Reshaping a nanobody against a DUF59 domain protein

The target is a DUF59 domain-containing protein from Alphaproteobacteria: MGSIVDPALRLSAQRALLGAIYPNFRAIKVTANGSQIVLTVICEAAPDETEIDAVSAAAAEIVADFPHASISEQVIVINGPLPVEDALVAGWVFQRAE

The starting binder is a nanobody (VHH): EVQLLESGGGEVQPGGSLRLSCAASGFTISTHEMSWYRQAPGKQREWVSVIFSDGTTKYAESVKGRFTISRDNAKNTLYLQMSSLRAEDTAVYYCVRSFWVNIGGVYTPQRYWGQGTLVTVKP

In silico complex, binder last:
Amino acid sequence: MGSIVDPALRLSAQRALLGAIYPNFRAIKVTANGSQIVLTVICEAAPDETEIDAVSAAAAEIVADFPHASISEQVIVINGPLPVEDALVAGWVFQRAE
Amino acid sequence: EVQLLESGGGEVQPGGSLRLSCAASGFTISTHEMSWYRQAPGKQREWVSVIFSDGTTKYAESVKGRFTISRDNAKNTLYLQMSSLRAEDTAVYYCVRSFWVNIGGVYTPQRYWGQGTLVTVKP
């Protein structure tokens, strides 16, 4: 990717994640390609139903701010090191202190 | 087999009210994320509202204060109470069941859609 993620999308995600970040969440990013938004949550262990519901709620709140967009959400379990990336280009909105 | 049967659509004047119903079979609605989506002519489907298994609800900004999602677990039925209807609410409304799958450590939602019910708000 080479471009900076839209500030409006970052702010929408920031609002949507208030009260929705659980200790199992290692990192969260939001990106867009045209009208398709992708919300990615990285966990250290398999998410439980409460954590899954939080991701679903956040995705719904984000896409509601962009009426001509669609959203795909996913949760990925990663135990090892996370990639070192430029936060503005990669779309990171949350990284847990390790 | 899973079925979602929407009803309650029709024609209504601006400012009017309708209650949409979605009779579910093949699963228990109280254990799933249940949503309403709508699609106006010539537009993409848009999310309207969700109720989670724990009873938490969320709404799109365009319908907050006017629409209420609820469920009757004894009847296995999802509802959308719509009030203060506007011409822009004209759409086919869909009942949607969501559940999550895990494939190789990647969790993604799968969505099952009803057939839809048409709501027309006369100009």

The site combines a target helix, carrying Ser56, Ala57 and Ala60, with a target strand that includes Glu73 to Val77. The nanobody's CDR1, CDR2 and framework Trp47 meet the helix, while CDR3 runs along the strand. Numbering is sequential along each chain, and residues belong to the binder unless assigned to the target.

Every structure and outcome here comes from computation, not from measurement. Each step alters the parent sequence, meaning the best design so far.

Step 1. E33D shortens a CDR1 side chain that hydrogen-bonds to target Ser56, and F52M replaces a CDR2 ring resting on target Ser56 and Ala57. Computed binding goes down sharply. No reliable pose emerges, so the cause is uncertain, though aspartate may be too short to reach the serine.

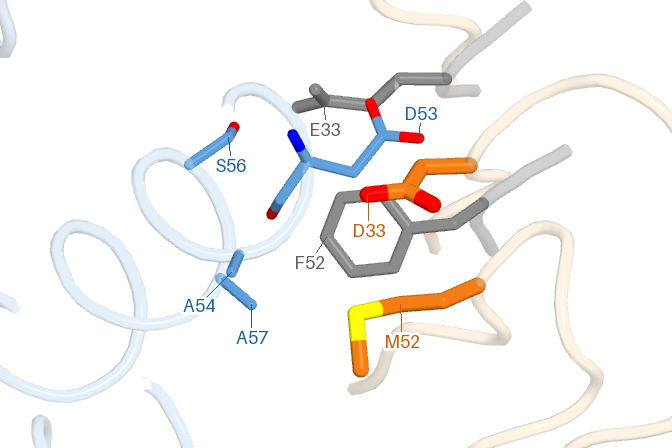
F52M and E33D near target Asp53, Ser56 and Ala57, with old side chains gray, new ones orange and target residues blue. These views use one predicted model apiece and draw its polar contacts as dashes; the discussion ignores those that don't recur across predictions.

Step 2. W100Y, G105F, Y107F and P109Y all fall in CDR3. Trp100 touches target Ile52, Glu73 and Val75 and hydrogen-bonds to target Ser56. Gly105 and Tyr107 pair with the target strand's backbone, Tyr107 also covers target Ala46, Pro47, Val75 and Val77, and Pro109 meets target Glu73. The variant is predicted to bind far worse. It cannot be placed with confidence, perhaps because the redistributed bulk no longer fits along the strand.

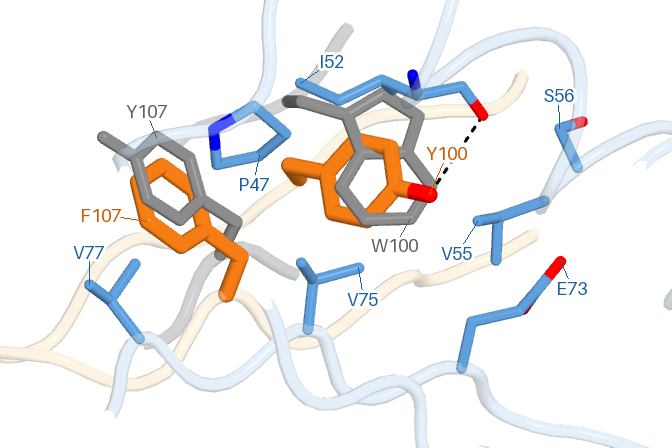
Y107F and W100Y among target Pro47, Ile52, Ser56, Glu73 and Val75.

Step 3. F52K puts a charge where a ring lies on the target helix, and Y107F removes the hydroxyl from the ring beside target Pro47. A much weaker binder is expected. Its position is unresolved, but partly burying lysine against target Ala57 could be costly.

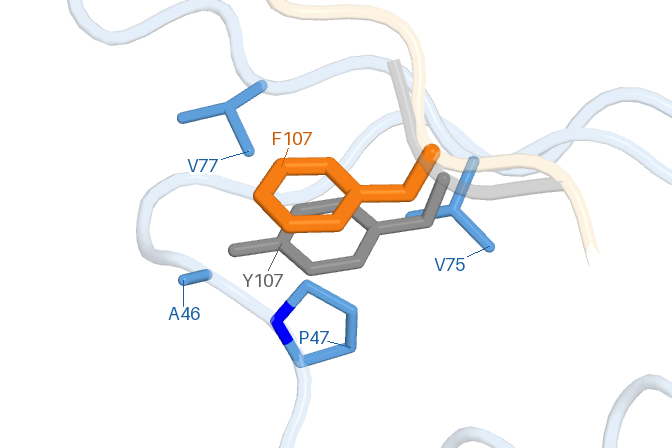
Y107F beside target Ala46, Pro47, Val75 and Val77.

Step 4. T31N changes a CDR1 residue with no lasting contact, while F52H, W100Y and Y107L replace aromatic residues lying against the target helix and strand. Computed binding falls steeply. There is no dependable structure to inspect, although smaller or more polar side chains may cover these surfaces poorly.

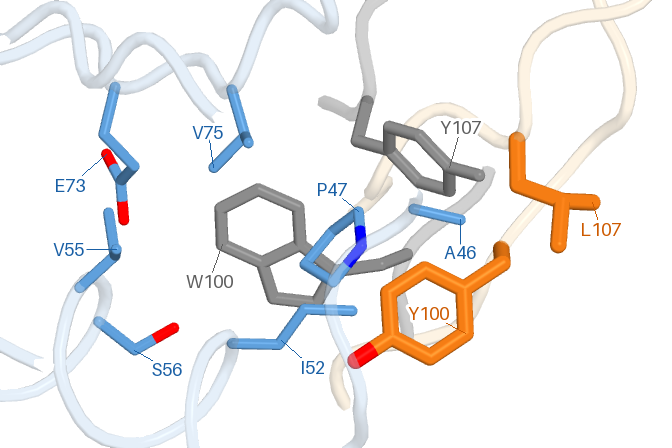
Y107L and W100Y, laid onto the parent's pose, near target Pro47, Ile52, Ser56 and Val75.

Step 5. G105N adds a side chain to the CDR3 residue whose backbone bonds to target Val77, and V106T adds polarity where valine touches target Ile76. This design is predicted to bind better and becomes the parent sequence. Asn105 keeps the backbone pairing and adds a side-chain hydrogen bond to the backbone of target Val77. Thr106 only grazes the strand, and Trp100 gains contact with target Gln74. The added bond may secure the strand pairing, but neither substitution is tested alone.

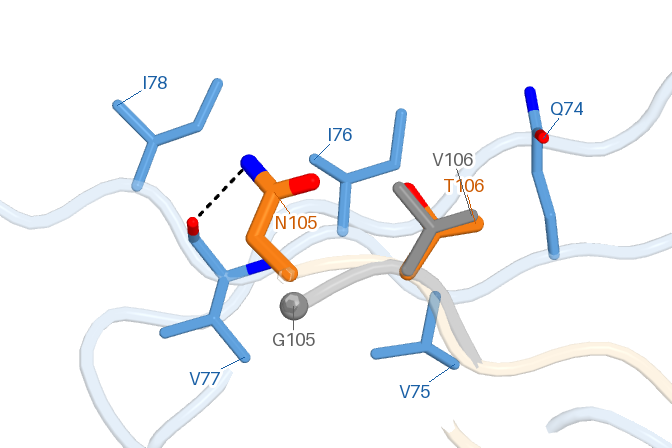
G105N and V106T along target Gln74 to Ile78.

Step 6. F52D replaces the ring that now lies on target Asp53, Ser56 and Ala57, and R111Y removes a CDR3 salt bridge to target Glu73. Predicted binding is far worse, with no trustworthy pose. A new negative charge near target Asp53 and a lost positive one near target Glu73 both seem ill suited to this acidic surface.

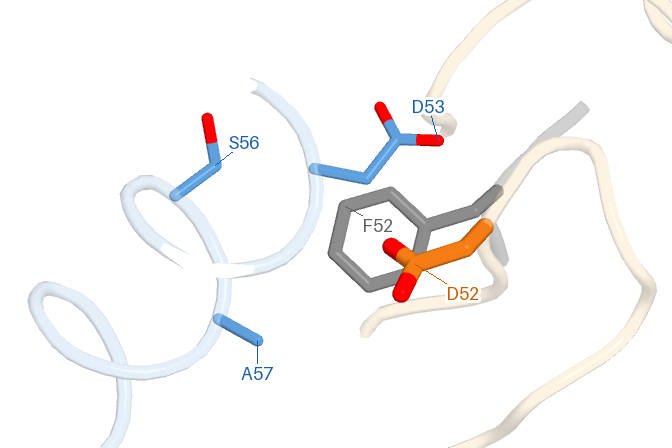
F52D facing target Asp53, Ser56 and Ala57.

Step 7. I29V in CDR1 and T56R in CDR2 alter residues without stable contacts. F52L trims the ring on the target helix, and K58F replaces a CDR2 lysine that touches target Ala57 and forms a salt bridge with target Glu61. Computed binding goes up greatly, and all four substitutions enter the parent sequence. Leu52 rests on target Ala57, Phe58 spreads over target Ala57, Ala60 and Glu61, Arg56 only brushes the helix, and Val29 still has no partner. Ser53 loses a hydrogen bond to target Glu49, but framework Arg45 and Glu46 gain bonds to target Ser70 and His68, respectively. Nonpolar cover for the helix's alanines plausibly outweighs the lost salt bridge, though the credit belongs to the whole set.

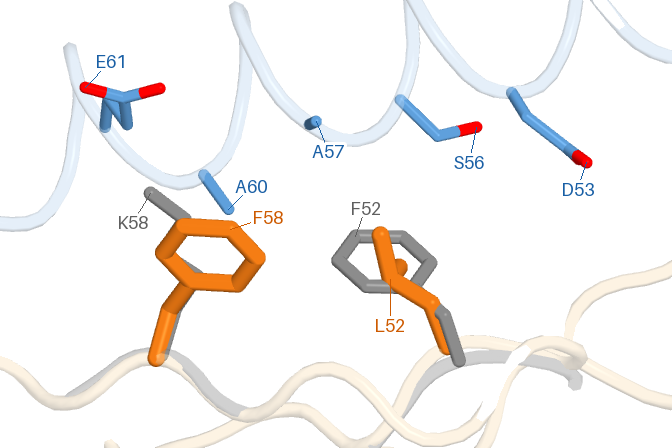
K58F and F52L near target Ala57, Ala60 and Glu61, with the old binder laid onto the new pose.

Step 8. S53P changes a CDR2 residue that skims target Asp53, and D54S removes a negative charge close to that same aspartate. Computed binding holds about level, so the parent sequence stays. Ser54 hydrogen-bonds to target Asp53, but framework bonds to target Ser70 and the backbone of target His68 disappear, possibly cancelling the local gain.

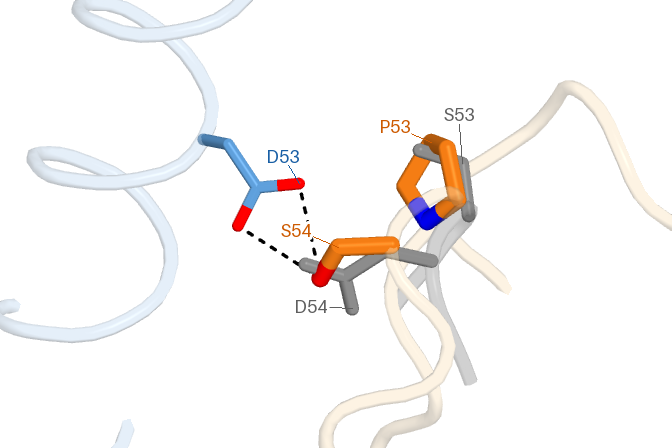
D54S and S53P beside target Asp53.

Step 9. L52H and D54N alter the residues next to target Ala57 and Asp53. Y107F changes the ring on target Pro47, and T108V removes a hydroxyl bonded to the backbone of target Glu73. The result is expected to be a much weaker binder. His52 lies on the helix, Asn54 has no steady partner, Phe107 keeps the tyrosine's contacts, and Val108 touches target Gln74. Losing the Thr108 bond, along with the framework bonds to target His68 and Ser70, may explain the drop.

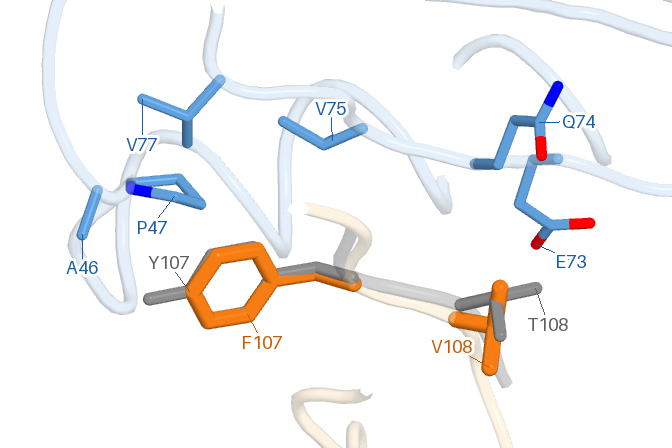
Y107F and T108V with target Pro47, Glu73, Gln74 and Val77.

Step 10. T31N alters a residue with no regular target contact, and D54S again removes the charge near target Asp53. The variant is predicted to bind about as well as the parent sequence and is not kept. Ser54 hydrogen-bonds to target Asp53 and Arg56 forms a salt bridge with it, while framework bonds to target Ala69 and Ser70 are lost. As in step 8, better local charge matching brings no clear net gain.

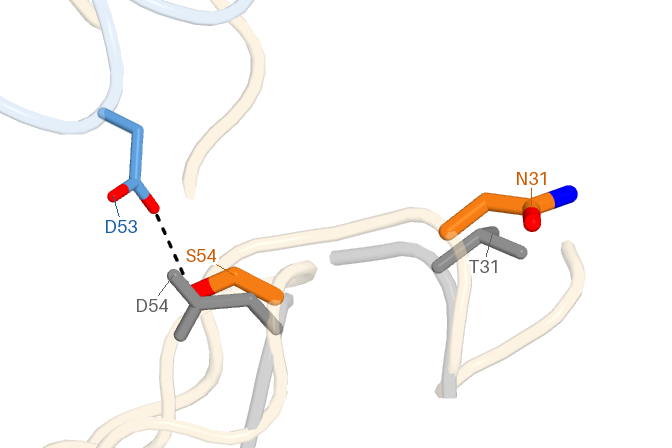
D54S and T31N, shown with target Asp53.

Step 11. L52Y and R56F replace residues on or near target Ala57. W100D removes the ring against target Ile52, Val55, Glu73 and Val75, and N105I removes the amide bonded to target Val77. Computed binding drops heavily, and no convincing complex forms. A small, charged aspartate in the tryptophan's largely nonpolar seat is a likely contributor.

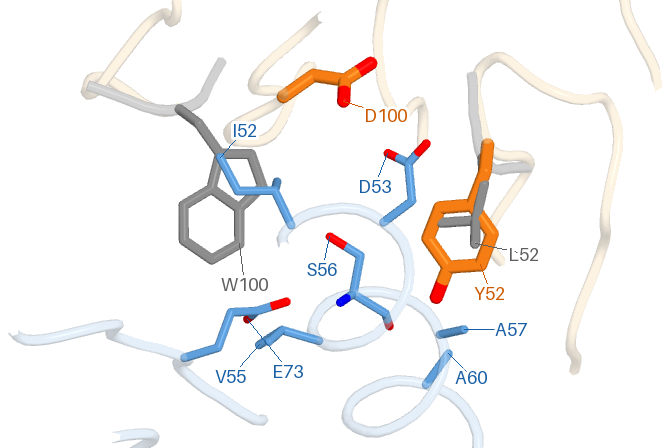
W100D and L52Y, laid onto the parent's pose, near target Ile52, Val55, Ala57 and Glu73.

Step 12. V50Y enlarges a CDR2 residue that just reaches target Ala60, and L52R replaces the leucine on target Ala57. This pair is predicted to bind far worse. Both new side chains contact the helix and hydrogen-bond to its backbone, yet the framework bonds to target His68 and Ser70 vanish. The extra bulk may shift the nanobody, trading distant contacts for local ones.

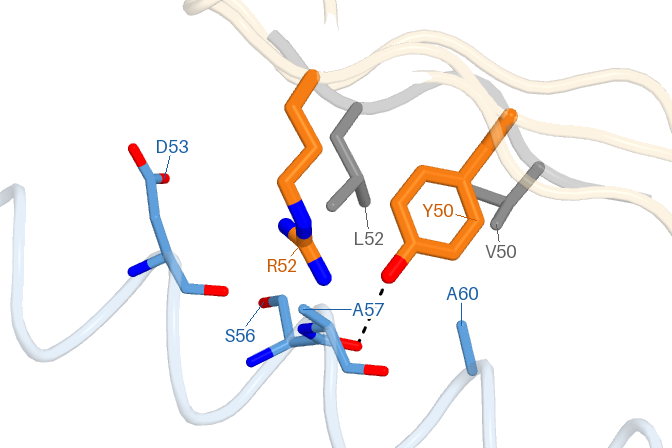
L52R and V50Y against target Asp53, Ser56, Ala57 and Ala60.

Step 13. Y59W alters a CDR2 residue lightly touching target Ala64, and Y107N removes the ring on target Ala46, Pro47 and Val77. P109A and R111Y change two partners of target Glu73. Computed binding goes down by a wide margin. Trp59 stays peripheral, and Ala109 and Tyr111 both hydrogen-bond to target Glu73, but the salt bridge is gone. Asn107 keeps only its backbone pairing, and framework bonds are lost too. The new hydrogen bonds apparently cannot make up for these losses.

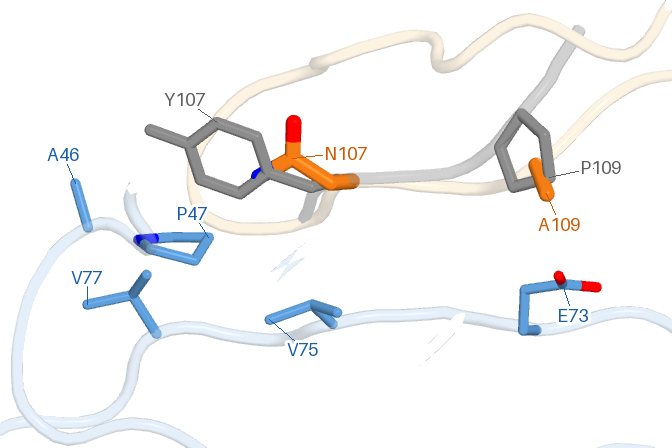
Y107N and P109A with target Ala46, Pro47, Glu73 and Val77.

Step 14. E33F removes a hydrogen bond to target Ser56, D54T and R56Y alter neighbours of target Asp53, and Y107R replaces the ring on target Pro47. A far weaker binder is predicted. With no settled pose, contacts cannot show which substitution matters.

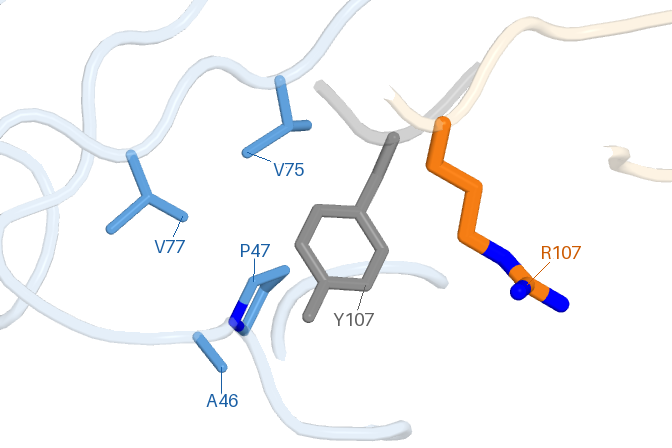
Y107R, laid onto the parent's pose, near target Ala46, Pro47, Val75 and Val77.

Step 15. Y107F takes the hydroxyl from that same ring, and R111E reverses the charge of a residue bonded to target Glu73 and the backbone of target Ile71. Computed binding goes down. Phe107 preserves the tyrosine's contacts, whereas Glu111 loses hold of the target and some framework contacts lapse. Repulsion from target Glu73 is a plausible cause, although a cost from the missing hydroxyl cannot be excluded.

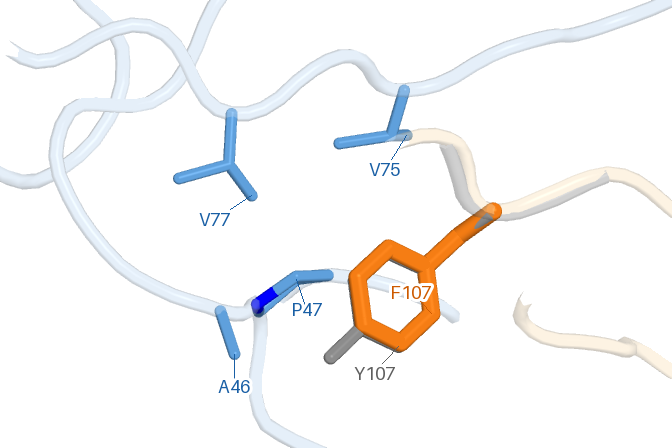
Y107F with target Ala46, Pro47, Val75 and Val77.

Step 16. W100L shrinks the residue spanning the target helix and strand. N105S, T106I and Y107F alter the stretch running beside target Val75 to Val77. The variant is expected to bind much worse, and its placement is uncertain. Leucine offers less surface than tryptophan and no side-chain bond to target Ser56, which may be part of the reason.

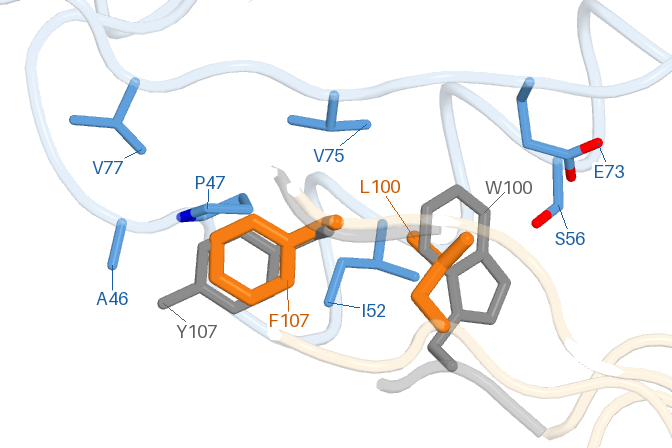
Y107F and W100L among target Pro47, Ile52, Ser56 and Val75.

Step 17. R56Y replaces a residue in slight contact with target Asp53 and Ala57, and Y107R replaces the ring on target Ala46, Pro47 and Val77. Computed binding plunges, with no credible pose. These two substitutions from step 14 thus suffice for a large loss, perhaps because arginine's charge suits that nonpolar patch poorly.

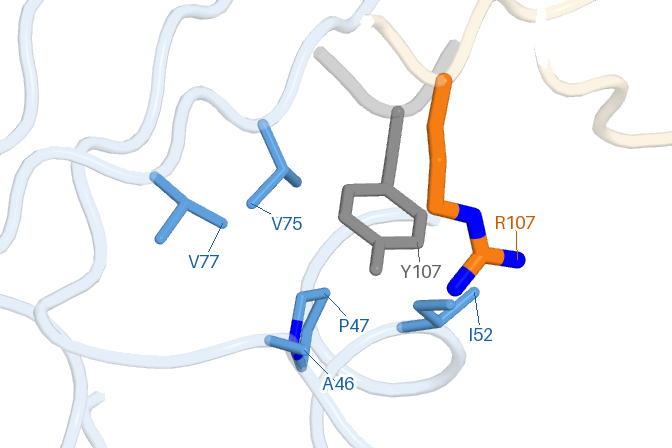
Y107R, laid onto the parent's pose, near target Ala46, Pro47, Ile52 and Val77.

Step 18. L52K puts a charge on the residue against target Ala57, and N105M replaces the amide bonded to target Val77. The design is predicted to be a much weaker binder. Lys52 hydrogen-bonds to target Ser56, and Met105 keeps its backbone pairing but exchanges the side-chain bond for packing. That exchange, a partly buried lysine and lost framework bonds to target His68 and Ser70 could each contribute.

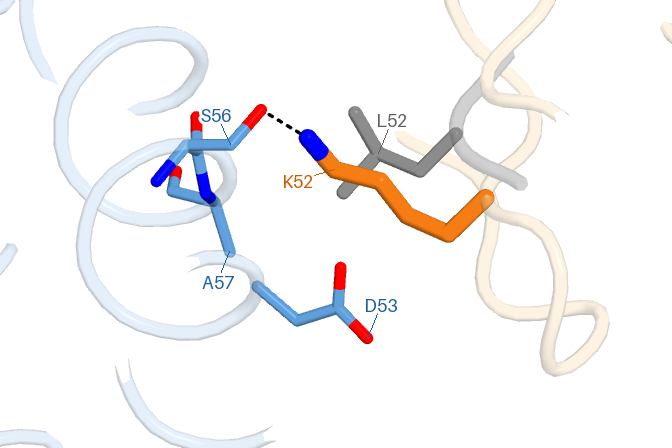
L52K beside target Asp53, Ser56 and Ala57.

The best design overall comes from step 7 and is predicted to bind far better than the start, with a confidently modelled interface. It carries I29V, F52L, T56R, K58F, G105N and V106T.

Final sequence: EVQLLESGGGEVQPGGSLRLSCAASGFTVSTHEMSWYRQAPGKQREWVSVILSDGRTFYAESVKGRFTISRDNAKNTLYLQMSSLRAEDTAVYYCVRSFWVNIGNTYTPQRYWGQGTLVTVKP

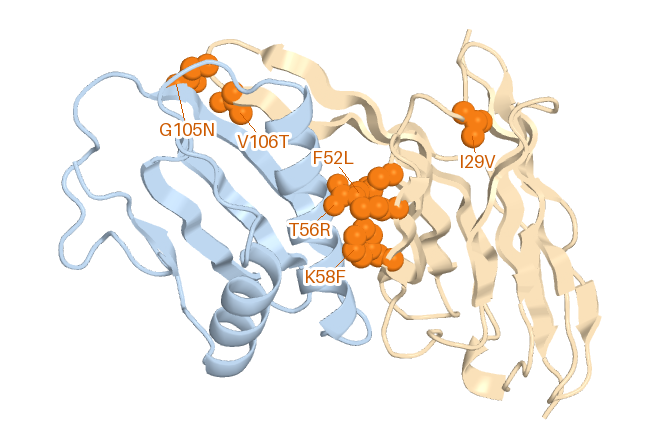
The whole final complex, with the target pale blue, the binder pale orange and side chains that differ from the start as orange spheres.

The predictions favor a CDR3 that pairs with the target strand and sets large rings beside it: Trp100 against target Ile52, Val55 and Val75, and Tyr107 against target Ala46, Pro47 and Val77. They also favor polar Asn105 and Thr108 for bonding to the strand's backbone, and a positive Arg111 opposite target Glu73.

On the target helix, the favored combination is nonpolar, with Leu52, Phe58 and Trp47 covering the alanines while Glu33 bonds to target Ser56. Framework bonds to target His68 and Ser70 accompany the largest gain, though some are lost without clear penalty. Positions 31, 53 and 54 tolerate the changes in steps 8 and 10 without improving computed binding.

Because substitutions always come in groups, each preference is an inference. Within that limit, the predictions argue against charge at position 52, added bulk at 50 and 52 together, a smaller residue at 100, a nonaromatic one at 107, and loss of the positive charge at 111.